This nanobody, 119 residues long, is designed against a transcription initiation protein, or possibly just one domain of it. The structures and binding outcomes that follow all come from computer prediction, not from experiment.

Target sequence: MAKFITIGYGDRAGYESTAEVVREAAHTHDARLREAGAVMGAAGDPVRVRNHDGAGTRTDEGPYMRSDLPVAGFALIEAADIGEATRLVSQTPCAVAQGVVEIWPLTAP

Starting nanobody: EVQLLESGGGLVQPGGSLRLSCAASGRTGLVLSMAWFRQAPGKERELVSEIFFEGYTLYADSVKGRFTISRDNSKNTLYLQMNSLKPEDTAVYYCNALVIDDDELYDYWGQGTLVTVSS

The two are predicted to dock like this:
Amino acid sequence: MAKFITIGYGDRAGYESTAEVVREAAHTHDARLREAGAVMGAAGDPVRVRNHDGAGTRTDEGPYMRSDLPVAGFALIEAADIGEATRLVSQTPCAVAQGVVEIWPLTAP
Amino acid sequence: EVQLLESGGGLVQPGGSLRLSCAASGRTGLVLSMAWFRQAPGKERELVSEIFFEGYTLYADSVKGRFTISRDNSKNTLYLQMNSLKPEDTAVYYCNALVIDDDELYDYWGQGTLVTVSS
């Protein structure tokens, strides 16, 4: 089994424009993933941190990467490969409700 | 209107194996998934494994590597192969189907089959 970090992008407009039954199925799917061991969390406000050369910490508020939709949440999931991870994620709220989910394989060094 | 009937439960020694079956019948809308849940005495019902319409599977951490979910679409039957059974697996096992019909989401449940793992 391999591990994957997912980043969900979505907003209230996309969520509210999605049919209720589709949203309900997606939330049920998320609950099933959590019961199977997925770790999930809603995204809070990010802080950027730099300490180049160890010479002193500098912080800035806000995300480093730009995206058209805000980050809504994160998950850590297990799957046999990226194909399986993609299919599990395709049923989640951000994927079905006018959003996007990025899947990042978590590889050992 | 889906009817689910489990079978295959029984008494088995630790390390043993059982195969559960769940026969599905009745008119159906879109079946999104089928699953096995279990409930031990005094505990809440918990997900064991789920198989999605596309054939991909999900397992609880406690059963990964020991249990295998599968289905036979020609017989409308869901299976759970349980190997290397432990006393902690003792529970009533329930079949579940998640269905969209007439733009509504339905959960259908069987009556359960008892699995007892003891020396």

Residues are numbered sequentially along each chain, without an antibody numbering scheme.

The starting design sits on a mostly helical face of the target and surrounds its Arg32. The nanobody's Glu50 and Asp107 form salt bridges with this arginine, Asn96 hydrogen-bonds to it, and Phe37, Leu47 and Leu58 lie against it. CDR3 runs along target Val21, Glu24, Ala25 and Thr28, while CDR2 reaches target His29 and Arg87. Each mutant is made from, and compared with, the working design, meaning the best one so far.

## Mutant 1: Asp102Gly

Problem: What happens when the nanobody's Asp102, in CDR3, becomes glycine?

Solution: The predicted effect is negative. Asp102 has no steady contact with the target, yet the mutant cannot be placed with confidence. Contacts do not explain this, though glycine may make the loop too flexible.

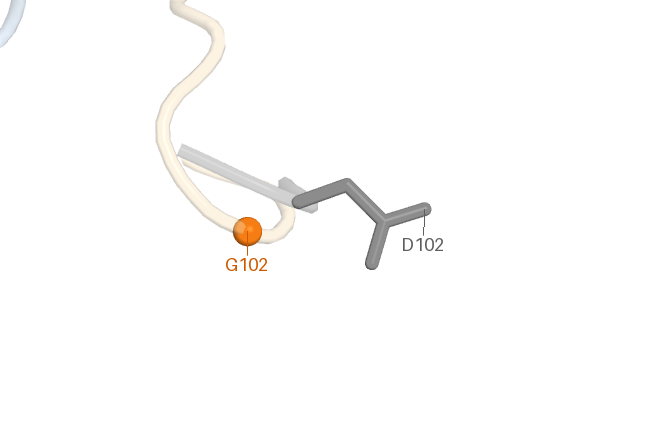
Asp102Gly overlaid on the earlier pose, with no target residue near enough to draw; close-ups show old side chains in gray, new ones in orange and target residues in blue. In every panel, a dashed line is a polar contact in that particular model; the description keeps to bonds found in a majority of the models.

## Mutant 2: Leu98Glu

Problem: How does the nanobody fare with a charge in CDR3, from Leu98Glu?

Solution: This mutant is expected to be a weaker binder. Leu98 rests against target Thr28, and with glutamate no reliable pose emerges. A carboxylate is probably costly to shield from water here.

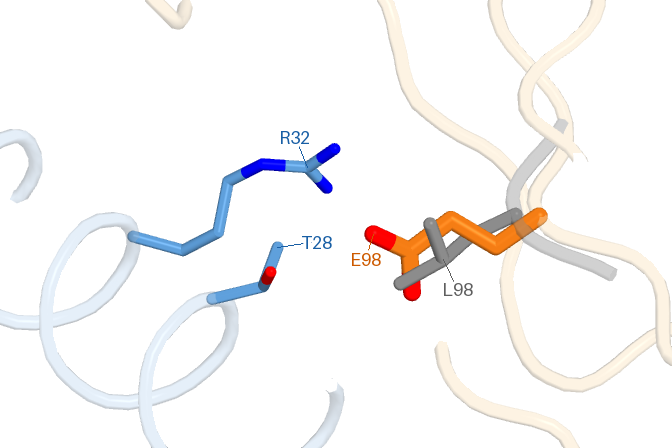
Leu98Glu overlaid on the earlier pose, with target Thr28 and Arg32.

## Mutant 3: Ile100Val

Problem: What does trimming a carbon from CDR3 with Ile100Val do?

Solution: It is predicted to weaken binding. Ile100 makes a hydrophobic contact with target Val21, and the mutant's placement is uncertain. Valine may be too short to maintain that contact.

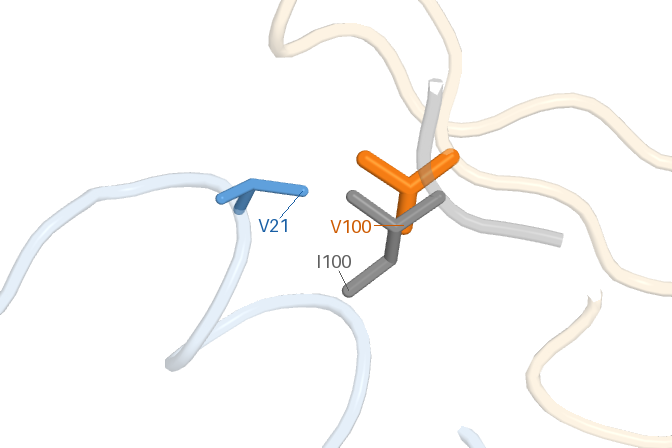
Ile100Val beside target Val21.

## Mutant 4: Phe52Tyr and Leu58Asp

Problem: How do two more polar side chains in CDR2, Phe52Tyr and Leu58Asp, compare?

Solution: The pair scores below the working design. Phe52 leans on target His29, and Leu58 covers target Arg32, Leu33 and Ala36. The mutant has no dependable pose. Either the added hydroxyl or the new charge could disrupt this packing.

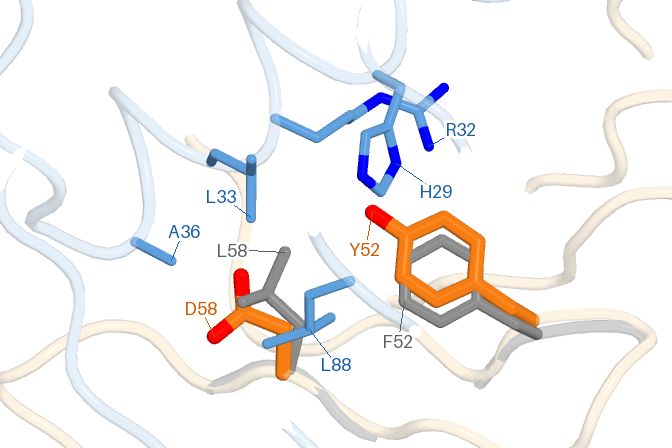
Phe52Tyr and Leu58Asp overlaid on the earlier pose, with target His29, Arg32, Leu33, Ala36 and Leu88.

## Mutant 5: Leu58Glu

Problem: What about Leu58Glu alone, a longer acid in CDR2?

Solution: This is expected to hurt, and the pose is again unresolved. An acid near target Arg32 might look attractive, but Leu58 also covers the nonpolar target residues Leu33 and Ala36. Both acidic substitutions are consistent with a site that prefers a hydrophobic side chain.

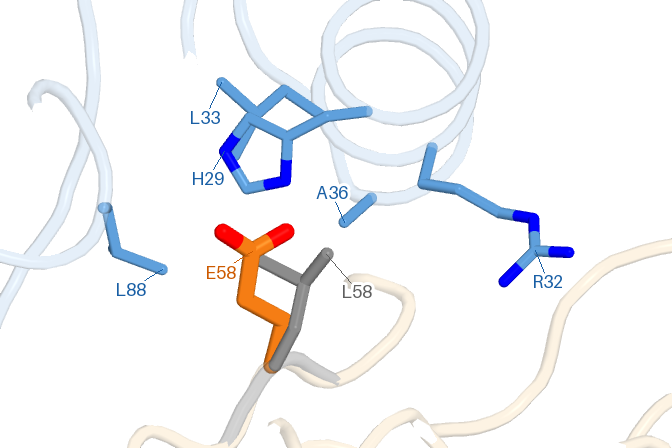
Leu58Glu overlaid on the earlier pose, with target His29, Arg32, Leu33, Ala36 and Leu88.

## Mutant 6: Val31Leu

Problem: What comes of lengthening a CDR1 side chain with Val31Leu?

Solution: The mutant is expected to be a stronger binder and becomes the working design. Neither valine nor leucine steadily touches the target, so any benefit is presumably indirect, perhaps through the loop's shape.

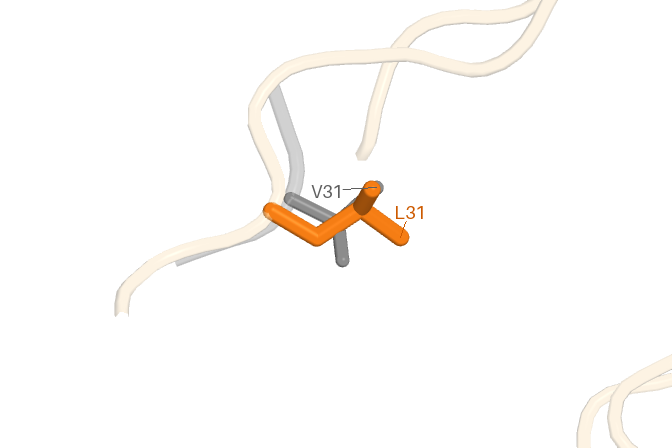
Val31Leu, with no target residue close enough to draw.

## Mutant 7: Tyr56Phe and Ile100Leu

Problem: How do two conservative swaps, Tyr56Phe in CDR2 and Ile100Leu in CDR3, turn out?

Solution: The predicted effect is strongly negative, and no convincing pose remains. In the working design, Tyr56 hydrogen-bonds to the backbone of target Arg87 and lies against that residue and target Leu88. Phenylalanine lacks the hydroxyl for that bond, while leucine at 100 presents a different shape to target Val21. Either could contribute.

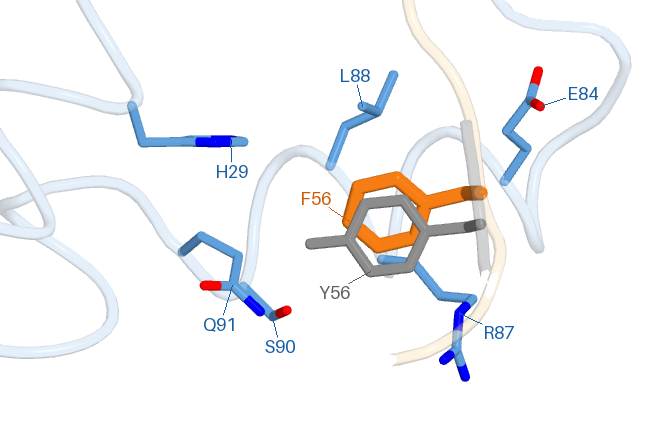
Tyr56Phe with target His29, Glu84, Arg87, Leu88, Ser90 and Gln91.

## Mutant 8: Ala35Val and Phe52Tyr

Problem: What follows from adding bulk with Ala35Val in CDR1 and Phe52Tyr in CDR2?

Solution: The mutant scores far below the working design. The nanobody's Ala35 only grazes target Arg32, and Phe52 meets target His29. With both enlarged, the complex cannot be modelled confidently, possibly because of crowding. Tyr52 has now appeared in two losing pairs, but neither isolates it.

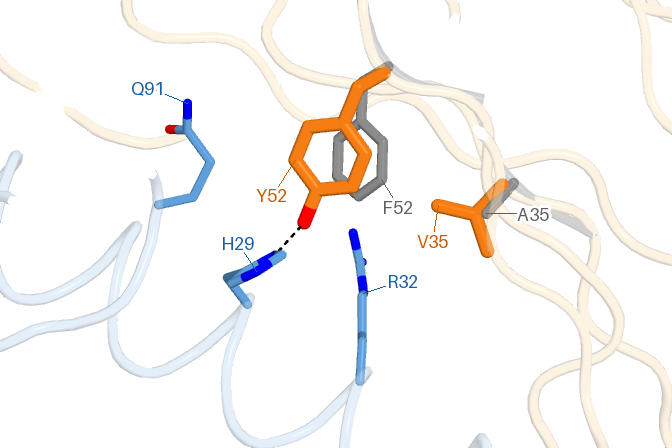
Ala35Val and Phe52Tyr with target His29, Arg32 and Gln91.

## Mutant 9: Glu50Asp and Tyr56Phe

Problem: What is the effect of combining Glu50Asp and Tyr56Phe in CDR2?

Solution: Together they are predicted to weaken binding. The shorter Asp50 keeps the salt bridge to target Arg32, and the nanobody's Ser33 gains a hydrogen bond to that arginine, but Asp107 loses its bridge. Phe56 gives up the bond to target Arg87 and sits against target Glu84 and Leu88. The cost could arise at either site.

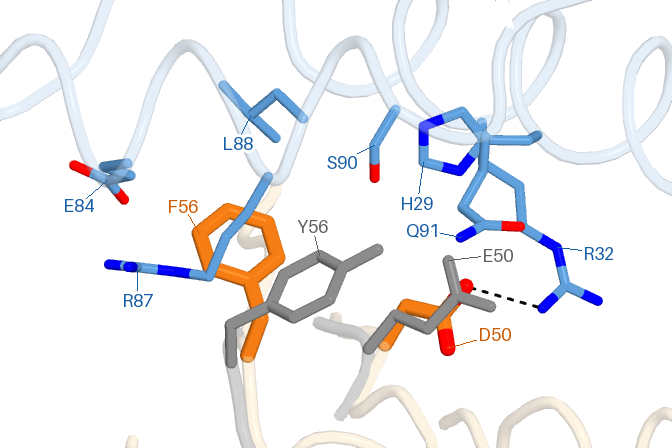
Glu50Asp and Tyr56Phe with target His29, Arg32, Glu84, Arg87, Leu88, Ser90 and Gln91.

## Mutant 10: Tyr56Ile and Asp101Pro

Problem: Where do Tyr56Ile in CDR2 and Asp101Pro in CDR3 leave the design?

Solution: It is expected to be a much weaker binder, with no trustworthy pose. Isoleucine cannot make tyrosine's hydrogen bond to target Arg87. Asp101 has no steady target contact, but proline restricts the backbone and might distort CDR3. The two effects cannot be separated.

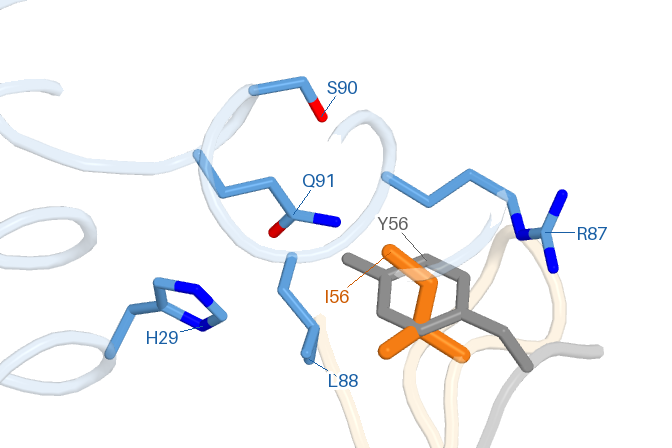
Tyr56Ile with target His29, Arg87, Leu88, Ser90 and Gln91.

## Mutant 11: Leu105Met

Problem: How does methionine compare with leucine in the CDR3 mutation Leu105Met?

Solution: The change is expected to hurt badly. Leu105 nestles against target Glu24 and Ala25, and the mutant has no well-defined placement. Methionine is also hydrophobic, so its longer, more flexible shape is the likely difficulty.

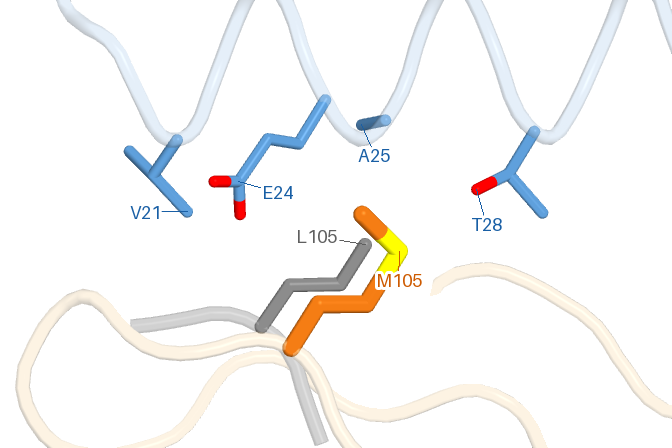
Leu105Met with target Val21, Glu24, Ala25 and Thr28.

## Mutant 12: Tyr56Ser

Problem: What if Tyr56Ser replaces a CDR2 ring with a small polar side chain?

Solution: This is predicted to strengthen binding, and Ser56 joins Leu31 in the working design. Serine only brushes target Glu84, Arg87 and Leu88, and tyrosine's hydrogen bond is gone. That bond is apparently dispensable, which makes its loss a doubtful explanation for the phenylalanine and isoleucine mutants. A smaller residue may let CDR2 settle more comfortably against the helix.

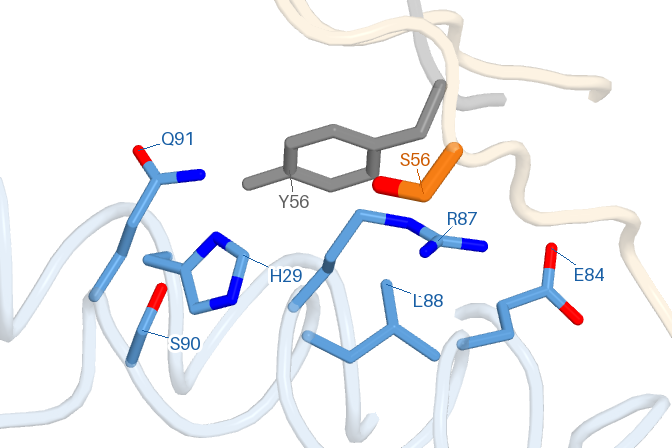
Tyr56Ser with target His29, Glu84, Arg87, Leu88, Ser90 and Gln91.

## Mutant 13: Glu54Gln

Problem: What does neutralizing a CDR2 charge with Glu54Gln do?

Solution: The predicted effect is large and negative. Glu54 lies against target Arg87, whereas glutamine makes only glancing contact with target Arg87 and Ser90. Ser56 picks up contact with target Leu88, evidently without compensating. Since glutamate and glutamine are similar in size, attraction to the positive arginine probably matters.

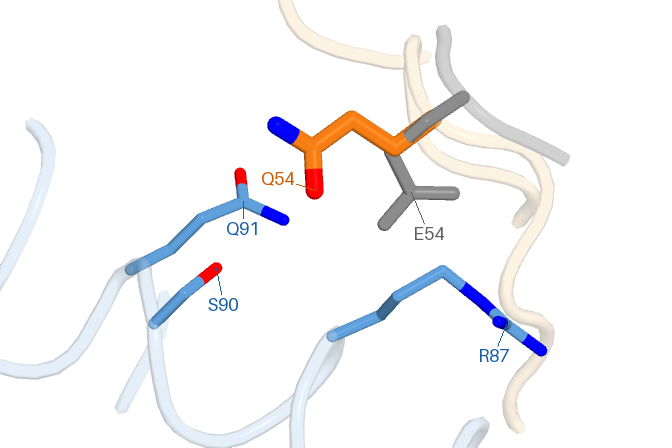
Glu54Gln with target Arg87, Ser90 and Gln91.

## Mutant 14: Leu105Val

Problem: How does a shorter CDR3 side chain fare in Leu105Val?

Solution: It scores far below the working design and yields no credible pose. Valine may fall short of target Glu24 and Ala25, which leucine reaches. Alongside the methionine result, this suggests that the site selects for shape as well as hydrophobicity.

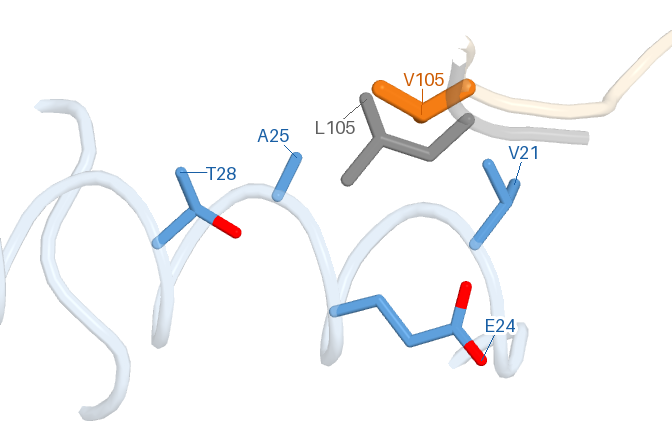
Leu105Val overlaid on the earlier pose, with target Val21, Glu24, Ala25 and Thr28.

## Mutant 15: Leu32Phe and Asp103Gly

Problem: What results from pairing Leu32Phe in CDR1 with Asp103Gly in CDR3?

Solution: The pair is expected to hurt. The nanobody's Leu32 hardly reaches target Ala25, while Phe32 presses against target Ala25 and Gln91. Ser56 also gains contact with target Leu88, and position 103 skims target Val21 as before. However, Leu98 loses target Thr28 and Leu105 loses target Ala25. Either the ring or the glycine may be unseating CDR3.

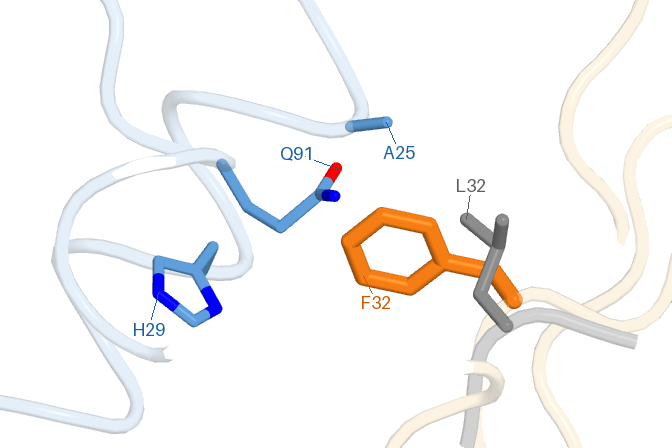
Leu32Phe with target Ala25, His29 and Gln91.

## Mutant 16: Gly55Asp and Leu98Ile

Problem: How do Gly55Asp in CDR2 and Leu98Ile in CDR3 work together?

Solution: The mutant scores above the working design, and both mutations are carried forward. Position 55 has no steady target contact before or after, and Ile98 only lightly touches target Thr28 and Arg32, where leucine sat firmly against Thr28. The gains appear elsewhere: Ser56 settles against target Leu88, and Thr57 forms a backbone hydrogen bond to target Glu84. CDR2 may be seated better, though neither mutation can be credited alone.

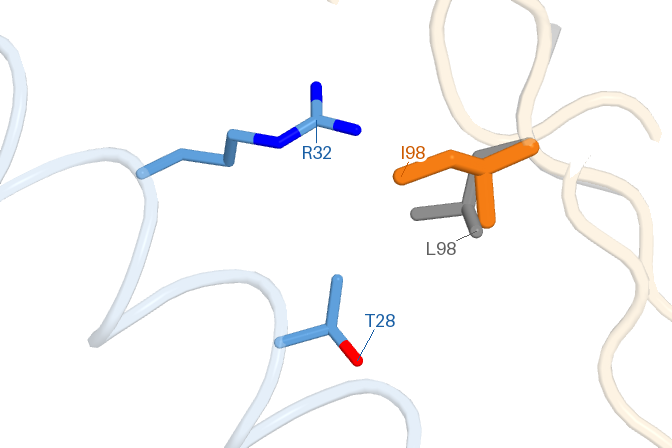
Leu98Ile with target Thr28 and Arg32.

## Mutant 17: Ser56Tyr and Ile98Leu

Problem: With Asp55 in place, what happens on restoring two original residues through Ser56Tyr and Ile98Leu?

Solution: This is predicted to weaken binding sharply. Leu98 fits against target Thr28 and Arg32, and Tyr56 contacts target Arg87 instead of Leu88. Meanwhile Phe52 loses target Leu88, Glu54 loses a hydrogen bond to target Gln91, and Thr57 loses its bond to target Glu84. These losses fit the idea that a bulky residue at 56 holds CDR2 away, although the change at 98 may share the blame.

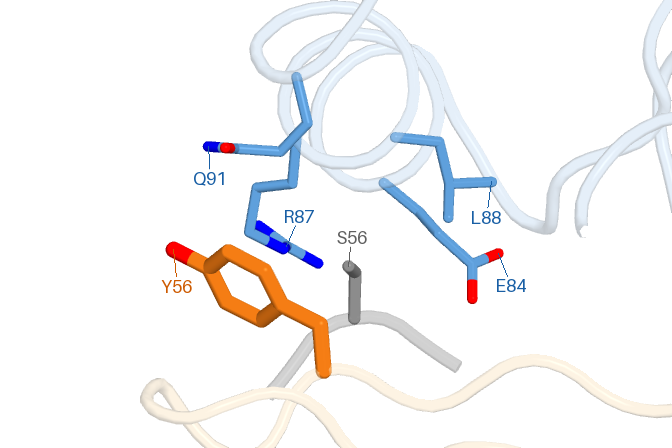
Ser56Tyr with target Glu84, Arg87, Leu88 and Gln91.

## The resulting design

The best design overall is mutant 16, carrying Val31Leu, Gly55Asp, Tyr56Ser and Leu98Ile. It scores far above the starting nanobody, and its predicted interface is moderately confident.

Final sequence: EVQLLESGGGLVQPGGSLRLSCAASGRTGLLLSMAWFRQAPGKERELVSEIFFEDSTLYADSVKGRFTISRDNSKNTLYLQMNSLKPEDTAVYYCNAIVIDDDELYDYWGQGTLVTVSS

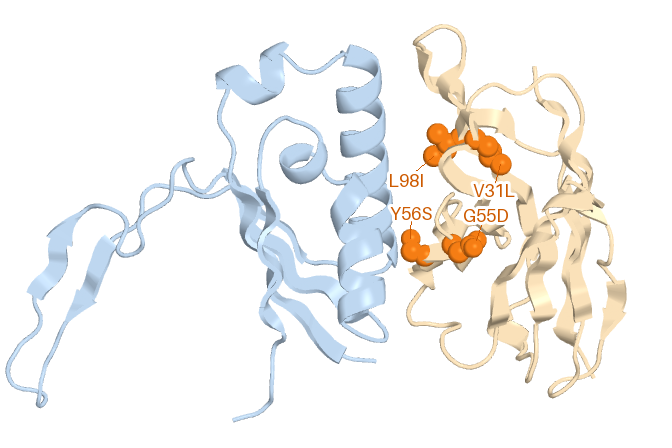
The whole final complex, with the target in pale blue, the nanobody in pale orange and the side chains that differ from the start as orange spheres.

## What this target wants

The predictions favor a binder that encloses target Arg32, with Glu50 supplying a salt bridge, Asn96 a hydrogen bond, and Phe37 and Leu58 nonpolar walls. Leu58 also covers target Leu33, Ala36 and Leu88, beside Phe52 on target His29 and Leu88. The framework adds a backbone hydrogen bond from Leu47 to target Glu35 and a salt bridge from Lys64 to target Glu78, though no mutant probes these.

In CDR2, the favored arrangement has a negative Glu54 by target Arg87 and Gln91, a small serine at 56, and Thr57's backbone bond to target Glu84. CDR3 does best with closely fitted hydrophobic residues: Ile100 on target Val21, and Leu105 on target Glu24 and Ala25. Away from direct contact, Leu31 is favored, while Asp55 and the lightly touching Ile98 are supported only as a pair.

The predictions argue against acids at 58 or 98, neutralizing Glu54, restoring tyrosine at 56, shortening Ile100, putting methionine or valine at 105, and placing glycine at 102.